Researcher: The target is a bacterial GAF domain-containing protein, or possibly one domain of it. Its sequence is MELNAIAAHHAAITQKLNQIATDSGLHSLLVMQSMPNEMVVFAANTQEIYSPGDAGPKSNQAGCHELYCERVIDTNQPLLVGDARTDAEWQGNEDLVKFDLGTYYGVPIHCQGQAVGTVCALNRSPVDFHQGRPSVVEQIDALRAEIEALLHQESAR

The starting design is an 80-residue minibinder: LRRRYPGVEVLNERFWKFKGLYYFSQRFRNRETGKRYMVLIELRPGISEEEARREAERIMEAVRRDPTAKFEGVKIVELQ

Backbone model:
Amino acid sequence: MELNAIAAHHAAITQKLNQIATDSGLHSLLVMQSMPNEMVVFAANTQEIYSPGDAGPKSNQAGCHELYCERVIDTNQPLLVGDARTDAEWQGNEDLVKFDLGTYYGVPIHCQGQAVGTVCALNRSPVDFHQGRPSVVEQIDALRAEIEALLHQESAR
Amino acid sequence: LRRRYPGVEVLNERFWKFKGLYYFSQRFRNRETGKRYMVLIELRPGISEEEARREAERIMEAVRRDPTAKFEGVKIVELQ
């Protein structure tokens, strides 16, 4: 089931992304959809780089991760990159090179046992994603759980 | 397109469109020095896909010869 199945909830999801961004001061809060050959922005907070429908191609090459969210989909695990500039795996990543977005936290969204998307945050400067009450990690995990619940509701219809 | 560049090993390359602009990226290793690079090219607006691909190839030929070169819309990162 694709994230388009919950398109009726797009405005509410966007409002939550804006709230997290405002409260944390982070540049980007995104929900990404995984497609066979690309990652597509499903929802984004208000900022100047990413808009719904924007897409980036997947690399599909082991050991070469052009997109942070591609790694989250491929591993089906959370990813935290504290500072891509000092991380040998992430120094050449497109979000860093193109937009100077060197700091990332993202989690997979599951539907029927498959990773169908991500909820993630990006920032230019390093941040402690675990700081605060609730932390950014906690808020992103909670939003992921809400989206998963919506997807399960749509699959039961 | 894999061209014959015996002094470099091309590791990855991509071409795509984002917000109305064409982009090209390539990762390569210089076989003589062992150094690895990521190159990102943002092509100027108002050109066709074919023109964008030709321009990207021309820029990459120059960058492979001299990765310290500076071009408008081009970012070069030495990896590791």

Where does it sit?

Modeller: The site spans the target's loops around Gln61, Glu66 and Gly92, a strand carrying Asp54 and Pro57, and a helical stretch with Glu94, Val97, Lys98 and Phe99. All structures and outcomes here are computer predictions, not measurements. Each trial mutates one binder residue in the template, the best design so far.

Researcher: What does isoleucine in place of Phe18, on the binder's second strand, do?

Modeller: It brings a large predicted loss. The phenyl ring lies against the target's Asp54, Lys98 and Phe99, whereas the isoleucine variant cannot be placed reliably. A short, branched side chain probably cannot cover that patch.

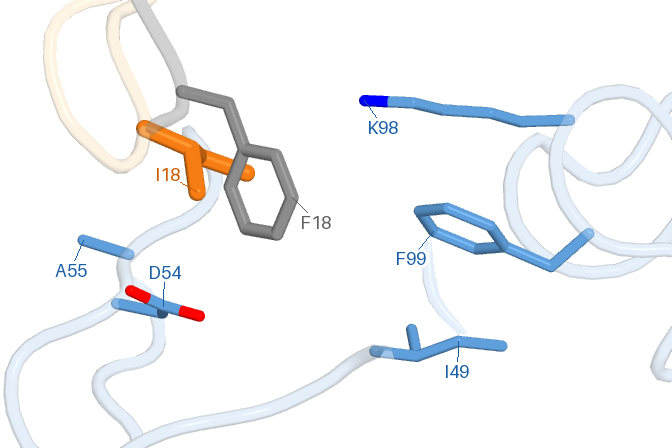
Isoleucine in place of Phe18 near the target's Asp54, Lys98 and Phe99, with the old side chain gray, the new one orange and target residues blue. In every panel, a dashed line is a polar contact in that particular model; the description keeps to bonds found in a majority of the models.

Researcher: And serine in place of Asn12, in a binder loop?

Modeller: It scores level with the template. Serine keeps the hydrogen bond to the target's Glu66 and gives up contact with Cys64, so a smaller donor seems sufficient. Asn12 stays.

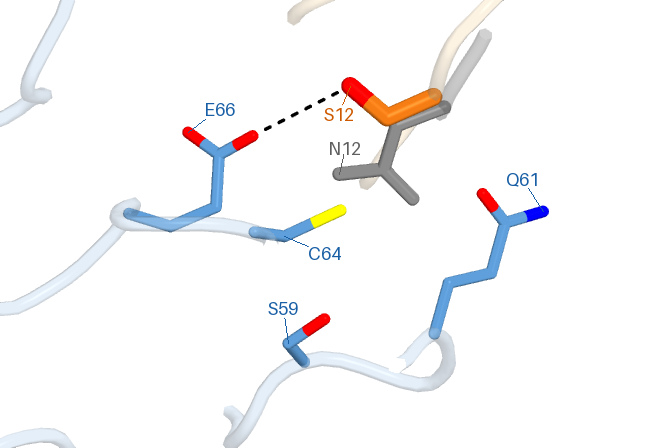
Serine in place of Asn12, with the target's Cys64 and Glu66.

Researcher: How does tyrosine in place of Phe18 fare?

Modeller: The modelled interaction gets weaker. The ring keeps its contacts and adds hydrogen bonds to the target's Asp54 and Ile49 backbone, while binder Asn12 loses its bond to Glu66. The new bonds may not repay the cost of taking a hydroxyl out of water.

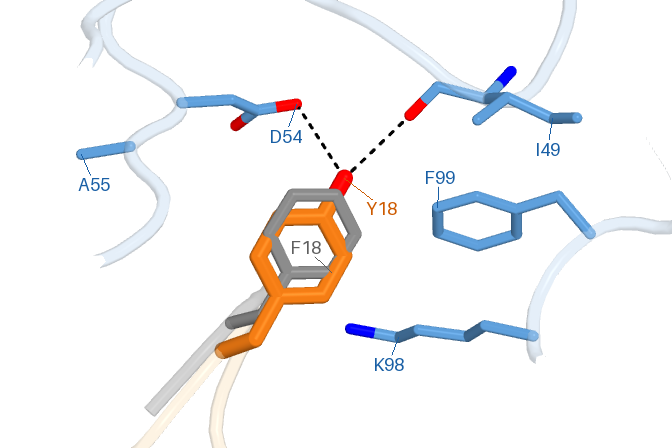
Tyrosine in place of Phe18, with the target's Ile49, Asp54, Lys98 and Phe99.

Researcher: What about lysine in place of Met38, on the fourth strand?

Modeller: That is a predicted gain, and Lys38 enters the template. Methionine rests against the target's Gly92 and Val97. Lysine lets go of Val97 but forms a salt bridge with Glu66 and a hydrogen bond to the Gly92 backbone. Its amine likely suits this acidic neighbourhood.

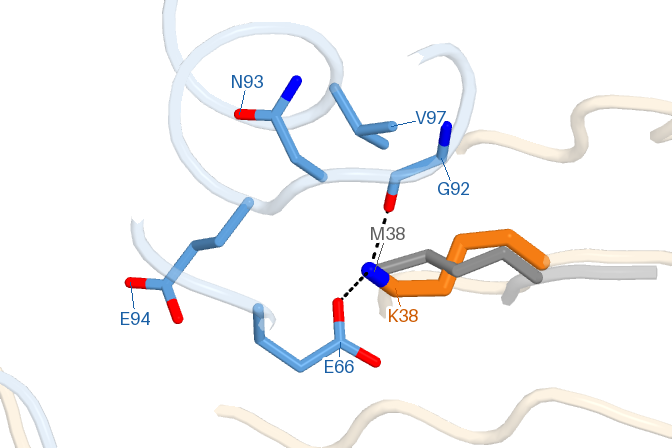
Lysine in place of Met38, with the target's Glu66, Gly92 and Val97.

Researcher: What happens with alanine in place of Val77, on the fifth strand?

Modeller: It scores far below the template. Val77 makes a hydrophobic contact with the target's Val97, and with alanine the binder's position becomes uncertain. A methyl group may be too small to maintain that contact or support the strand.

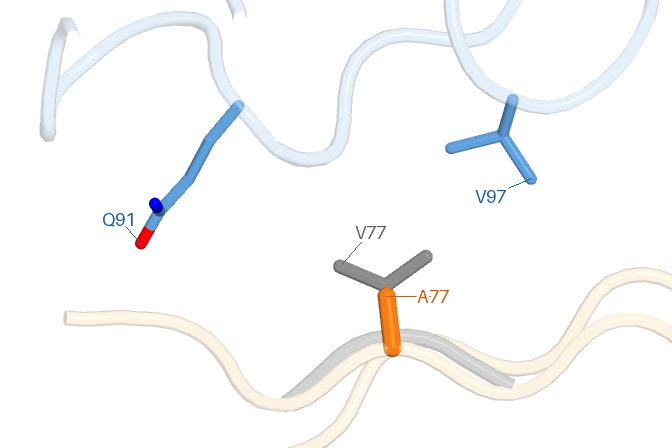
Alanine in place of Val77, laid onto the earlier design's pose, with the target's Gln91 and Val97.

Researcher: And glutamate in place of Arg27, on the third strand?

Modeller: It is predicted to destabilize the complex greatly. Arginine forms a salt bridge with the target's Glu66 and hydrogen-bonds to the Gly92 backbone. Glutamate loses both and puts a negative charge beside Glu66, presumably turning attraction into repulsion.

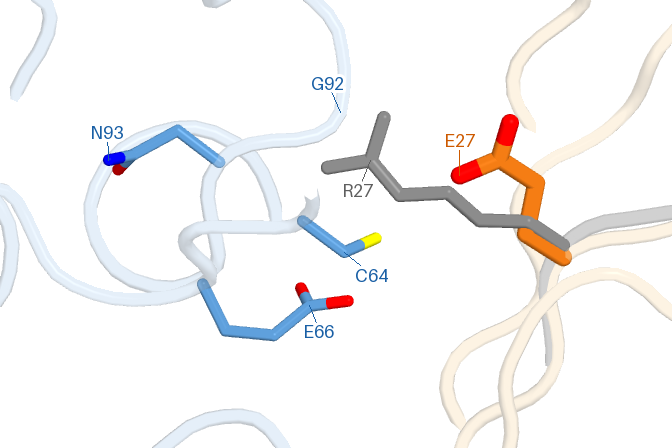
Glutamate in place of Arg27, with the target's Glu66 and Gly92.

Researcher: What does isoleucine in place of Phe18 do with Lys38 present?

Modeller: The predicted effect is again strongly negative. Isoleucine touches the target's Ala55 instead of Asp54, Lys98 and Phe99, and binder Lys38 loses its close fit against Gly92. This supports the idea that the ring's reach matters.

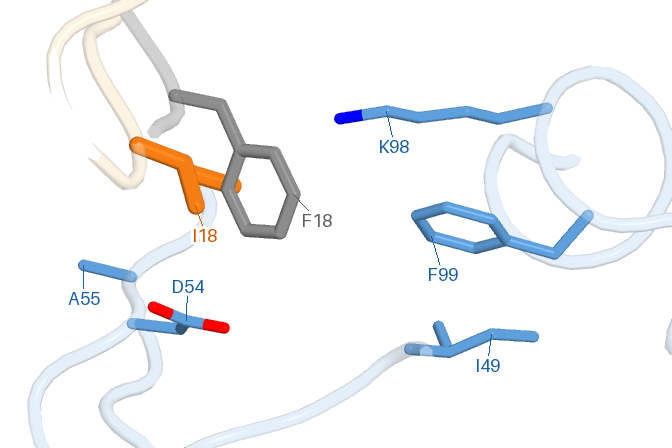
Isoleucine in place of Phe18, with the target's Asp54, Ala55, Lys98 and Phe99.

Researcher: How about glutamine in place of Glu78, on the fifth strand?

Modeller: The prediction hardly moves. Either residue only grazes the target's Gln91, so the charge probably has little to act on.

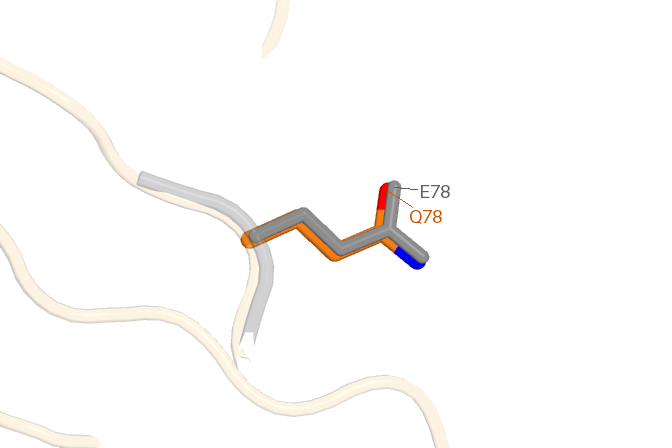
Glutamine in place of Glu78, with no target residue close enough to draw.

Researcher: And aspartate in place of Glu78?

Modeller: It scores about the same as the template. The shorter acid is also marginal to the target's Gln91, suggesting a position at the interface's fringe. Glu78 stays.

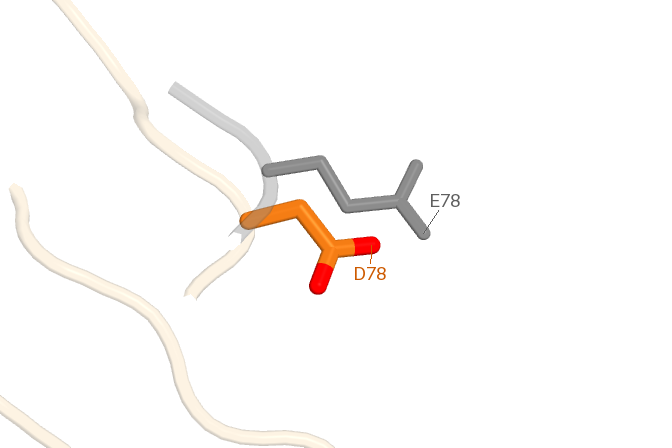
Aspartate in place of Glu78, with no target residue near enough to show.

Researcher: What comes of alanine in place of Gln80, the binder's C-terminal residue?

Modeller: The modelled interaction is essentially unchanged, and Gln80 stays. Alanine loses the packing against the target's Gln91 but keeps the hydrogen bond to it, which comes from the binder's backbone and needs no particular side chain.

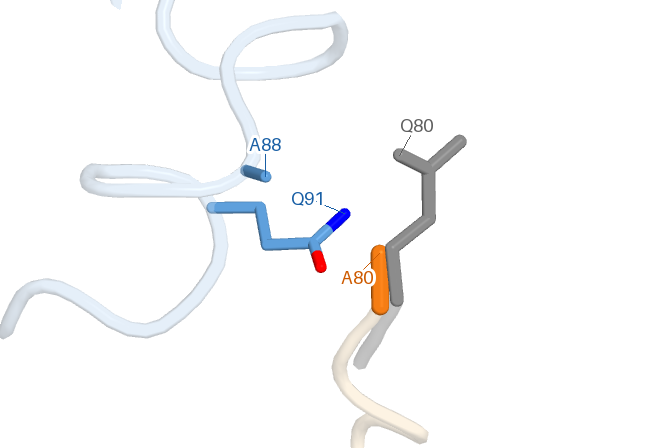
Alanine in place of Gln80, with the target's Ala88 and Gln91.

Researcher: What about tryptophan in place of Phe18?

Modeller: The predicted effect is neutral, so Phe18 remains. The indole covers the target's Asp54, Lys98 and Phe99 and also reaches Ala55. The patch seems to accept a larger aromatic without rewarding it, which suggests that tyrosine's difficulty is its hydroxyl.

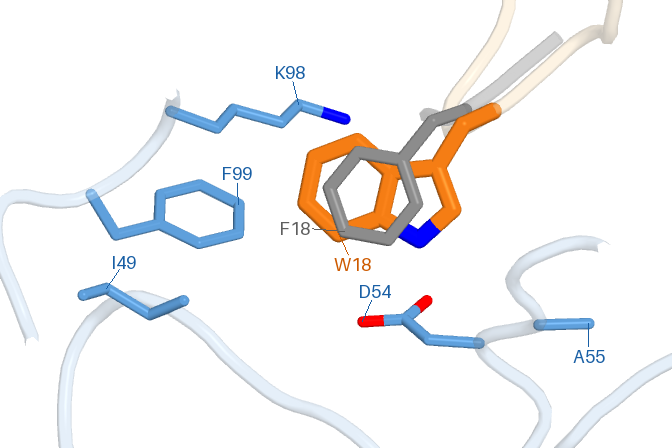
Tryptophan in place of Phe18, with the target's Asp54, Ala55, Lys98 and Phe99.

Researcher: And asparagine in place of Trp16, on the second strand?

Modeller: The modelled interaction gets much weaker. Tryptophan lies against the target's Pro57 and Glu94, while asparagine hydrogen-bonds to Gln91 instead. Binder Phe18 and Lys75 also lose contacts with the target's Lys98, so a ring here may help seat the whole sheet.

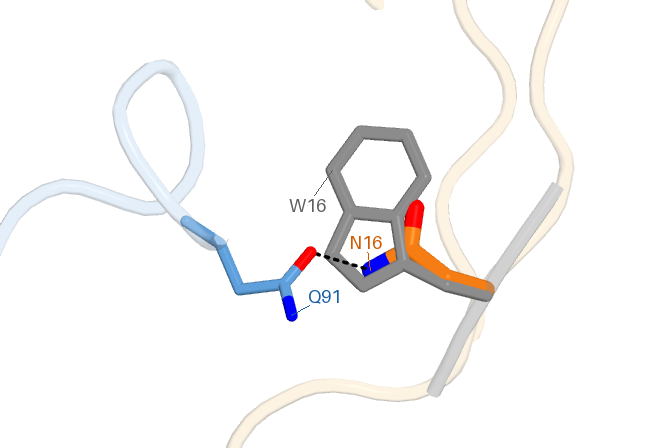
Asparagine in place of Trp16, with the old binder laid onto the new pose and the target's Gln91 drawn.

Researcher: How does tyrosine in place of Leu11, on the first strand, fare?

Modeller: It scores above the template and is carried forward. Leucine only brushes the target's Gln61, whereas tyrosine settles against it. Next door, binder Asn12 gains hydrogen bonds to the target's Ser59 and Asn60 backbone. The broad ring may draw this edge of the binder onto the target loop.

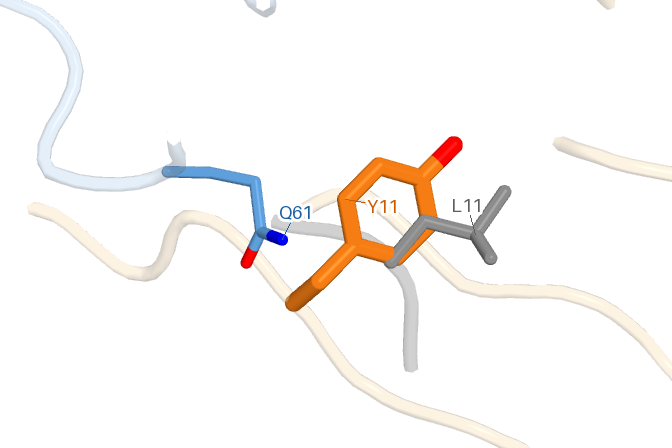
Tyrosine in place of Leu11, with the target's Gln61.

Researcher: What does histidine in place of Asn12 do?

Modeller: There is no clear predicted change, and Asn12 stays. Histidine still hydrogen-bonds to the target's Ser59 and touches Gln61, Cys64 and Glu66, but gives up the bonds to Glu66 and Asn60. As with serine, another polar residue appears to serve equally well.

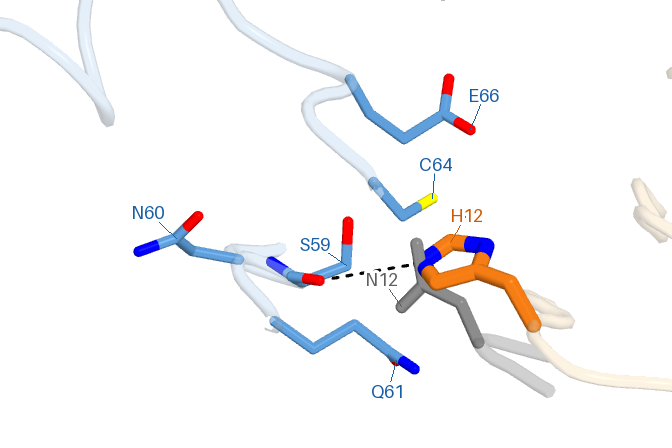
Histidine in place of Asn12, with the target's Ser59, Asn60, Gln61, Cys64 and Glu66.

Researcher: And arginine in place of Lys38?

Modeller: The result is a large predicted loss. Lysine now forms salt bridges with the target's Glu66 and Glu94 and bonds to the Gly92 backbone, and arginine does all of that too. Binder Asn12 loses touch with the target's Gln61, but the contacts do not explain a drop this big.

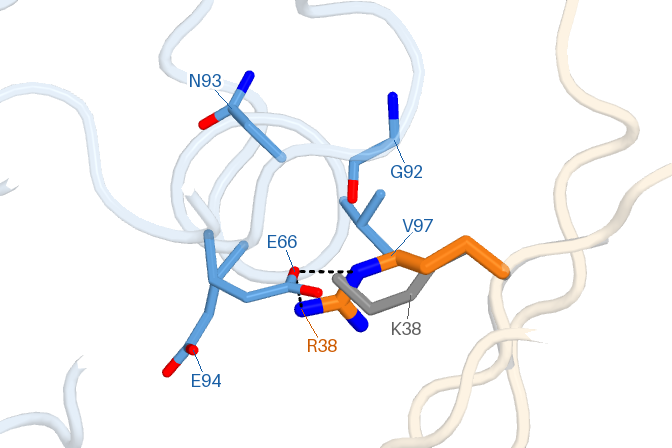
Arginine in place of Lys38, with the target's Glu66, Gly92 and Glu94.

Researcher: What about tyrosine in place of Arg27?

Modeller: The predicted effect is negative. Tyrosine keeps a hydrogen bond to the target's Gly92 backbone, but a neutral hydrogen bond replaces the salt bridge to Glu66. Binder Lys38 also loses its salt bridge to Glu94. Together with the glutamate trial, this suggests a preference for positive charge here.

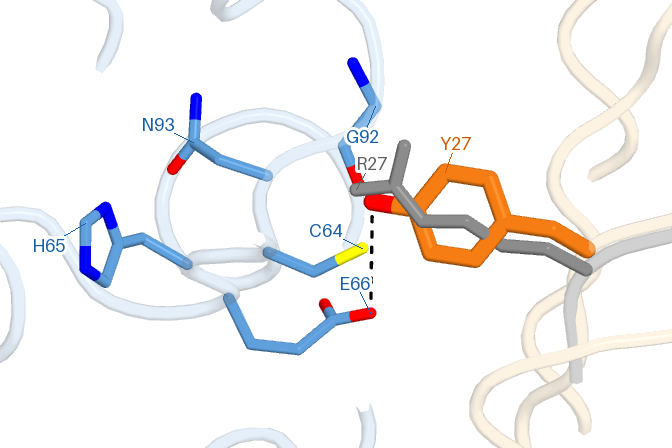
Tyrosine in place of Arg27, with the target's Cys64, Glu66 and Gly92.

Researcher: How does isoleucine in place of Phe18 fare alongside Tyr11 and Lys38?

Modeller: It scores below the template, though less drastically than before. Isoleucine only skims the target's Asp54, Ala55 and Lys98 and misses Phe99, so the other mutations apparently cannot make up for the ring.

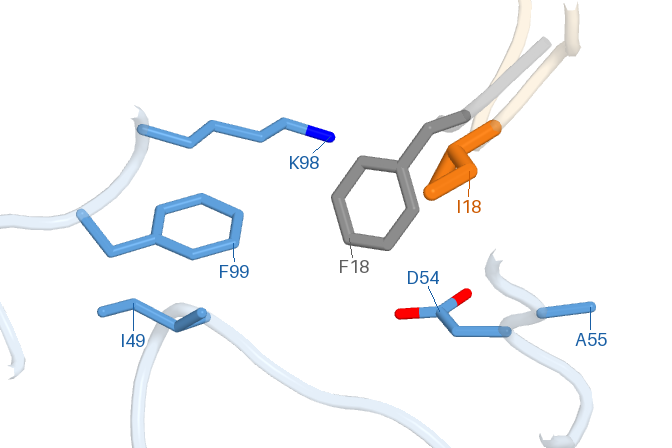
Isoleucine in place of Phe18, with the target's Asp54, Ala55, Lys98 and Phe99.

Researcher: And tyrosine in place of Trp16?

Modeller: It is predicted to stabilize the complex, and Tyr16 joins the template. Tyrosine preserves the packing against the target's Pro57 and Glu94 and adds hydrogen bonds to Glu94 and Lys98. Binder Ser25 also gains a bond to Glu94. Unlike asparagine, tyrosine offers both a ring and a polar tip, which probably suits a proline flanked by charged residues.

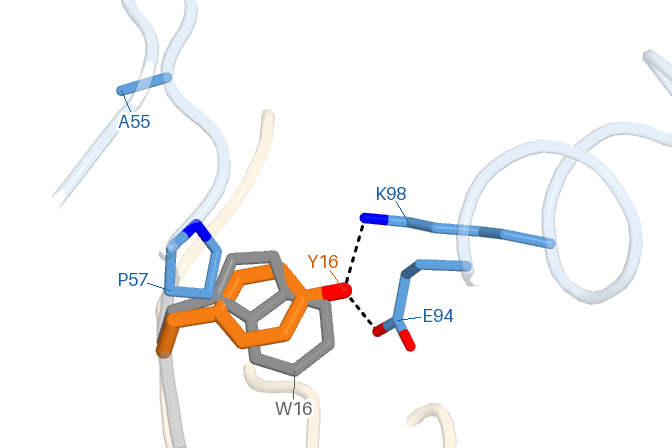
Tyrosine in place of Trp16, with the target's Pro57, Glu94 and Lys98.

Researcher: What happens with aspartate in place of Tyr23, on the third strand?

Modeller: It falls far below the template. Tyrosine lies against the target's Lys98, whereas aspartate makes no lasting contact despite the opposite charge. Binder Tyr11 and Asn12 also lose their respective contacts with Gln61 and Ser59. Covering the lysine's hydrocarbon chain may matter more than offering it an acid.

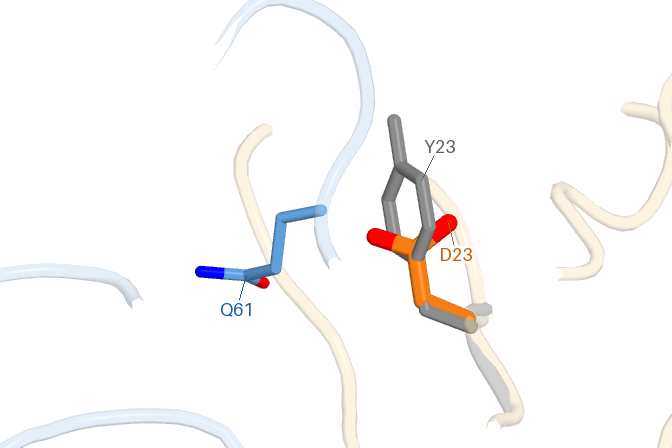
Aspartate in place of Tyr23, with the old binder laid onto the new pose and the target's Gln61 drawn.

Researcher: Which design is best overall?

Modeller: The one carrying Tyr11, Tyr16 and Lys38, which scores far above the start and has a confidently predicted interface: LRRRYPGVEVYNERFYKFKGLYYFSQRFRNRETGKRYKVLIELRPGISEEEARREAERIMEAVRRDPTAKFEGVKIVELQ

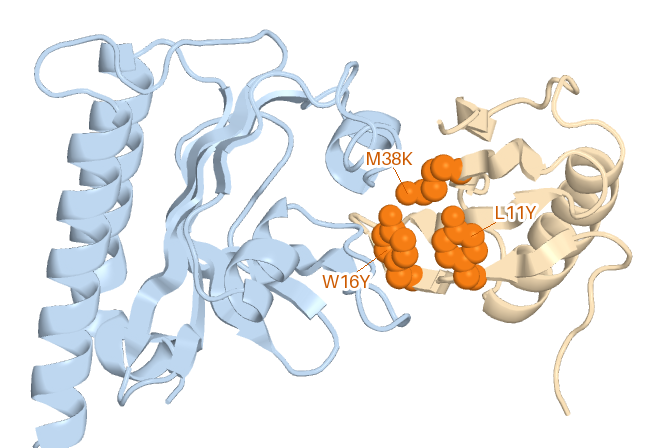
The final complex, with the target pale blue, the binder pale orange and the side chains that differ from the start as orange spheres.

Researcher: So what does this target want from a binder?

Modeller: The predictions favor aromatic rings on its exposed surfaces: binder Tyr11 against the target's Gln61, Tyr16 against Pro57 and Glu94, Tyr23 against Lys98, and phenylalanine or tryptophan at position 18 over Asp54, Lys98 and Phe99. They favor positive charge near the target's Glu66 and Glu94, specifically arginine at binder position 27 and lysine at 38, and keeping Val77 against the target's Val97. Binder positions 12, 78 and 80 tolerate the substitutions tried.

They disfavor trading the rings at 16, 18 or 23 for smaller side chains, shrinking Val77, and putting an acid or tyrosine at 27. Even conservative swaps need care, since tyrosine at 18 and arginine at 38 both bring predicted losses while keeping the original residue's contacts.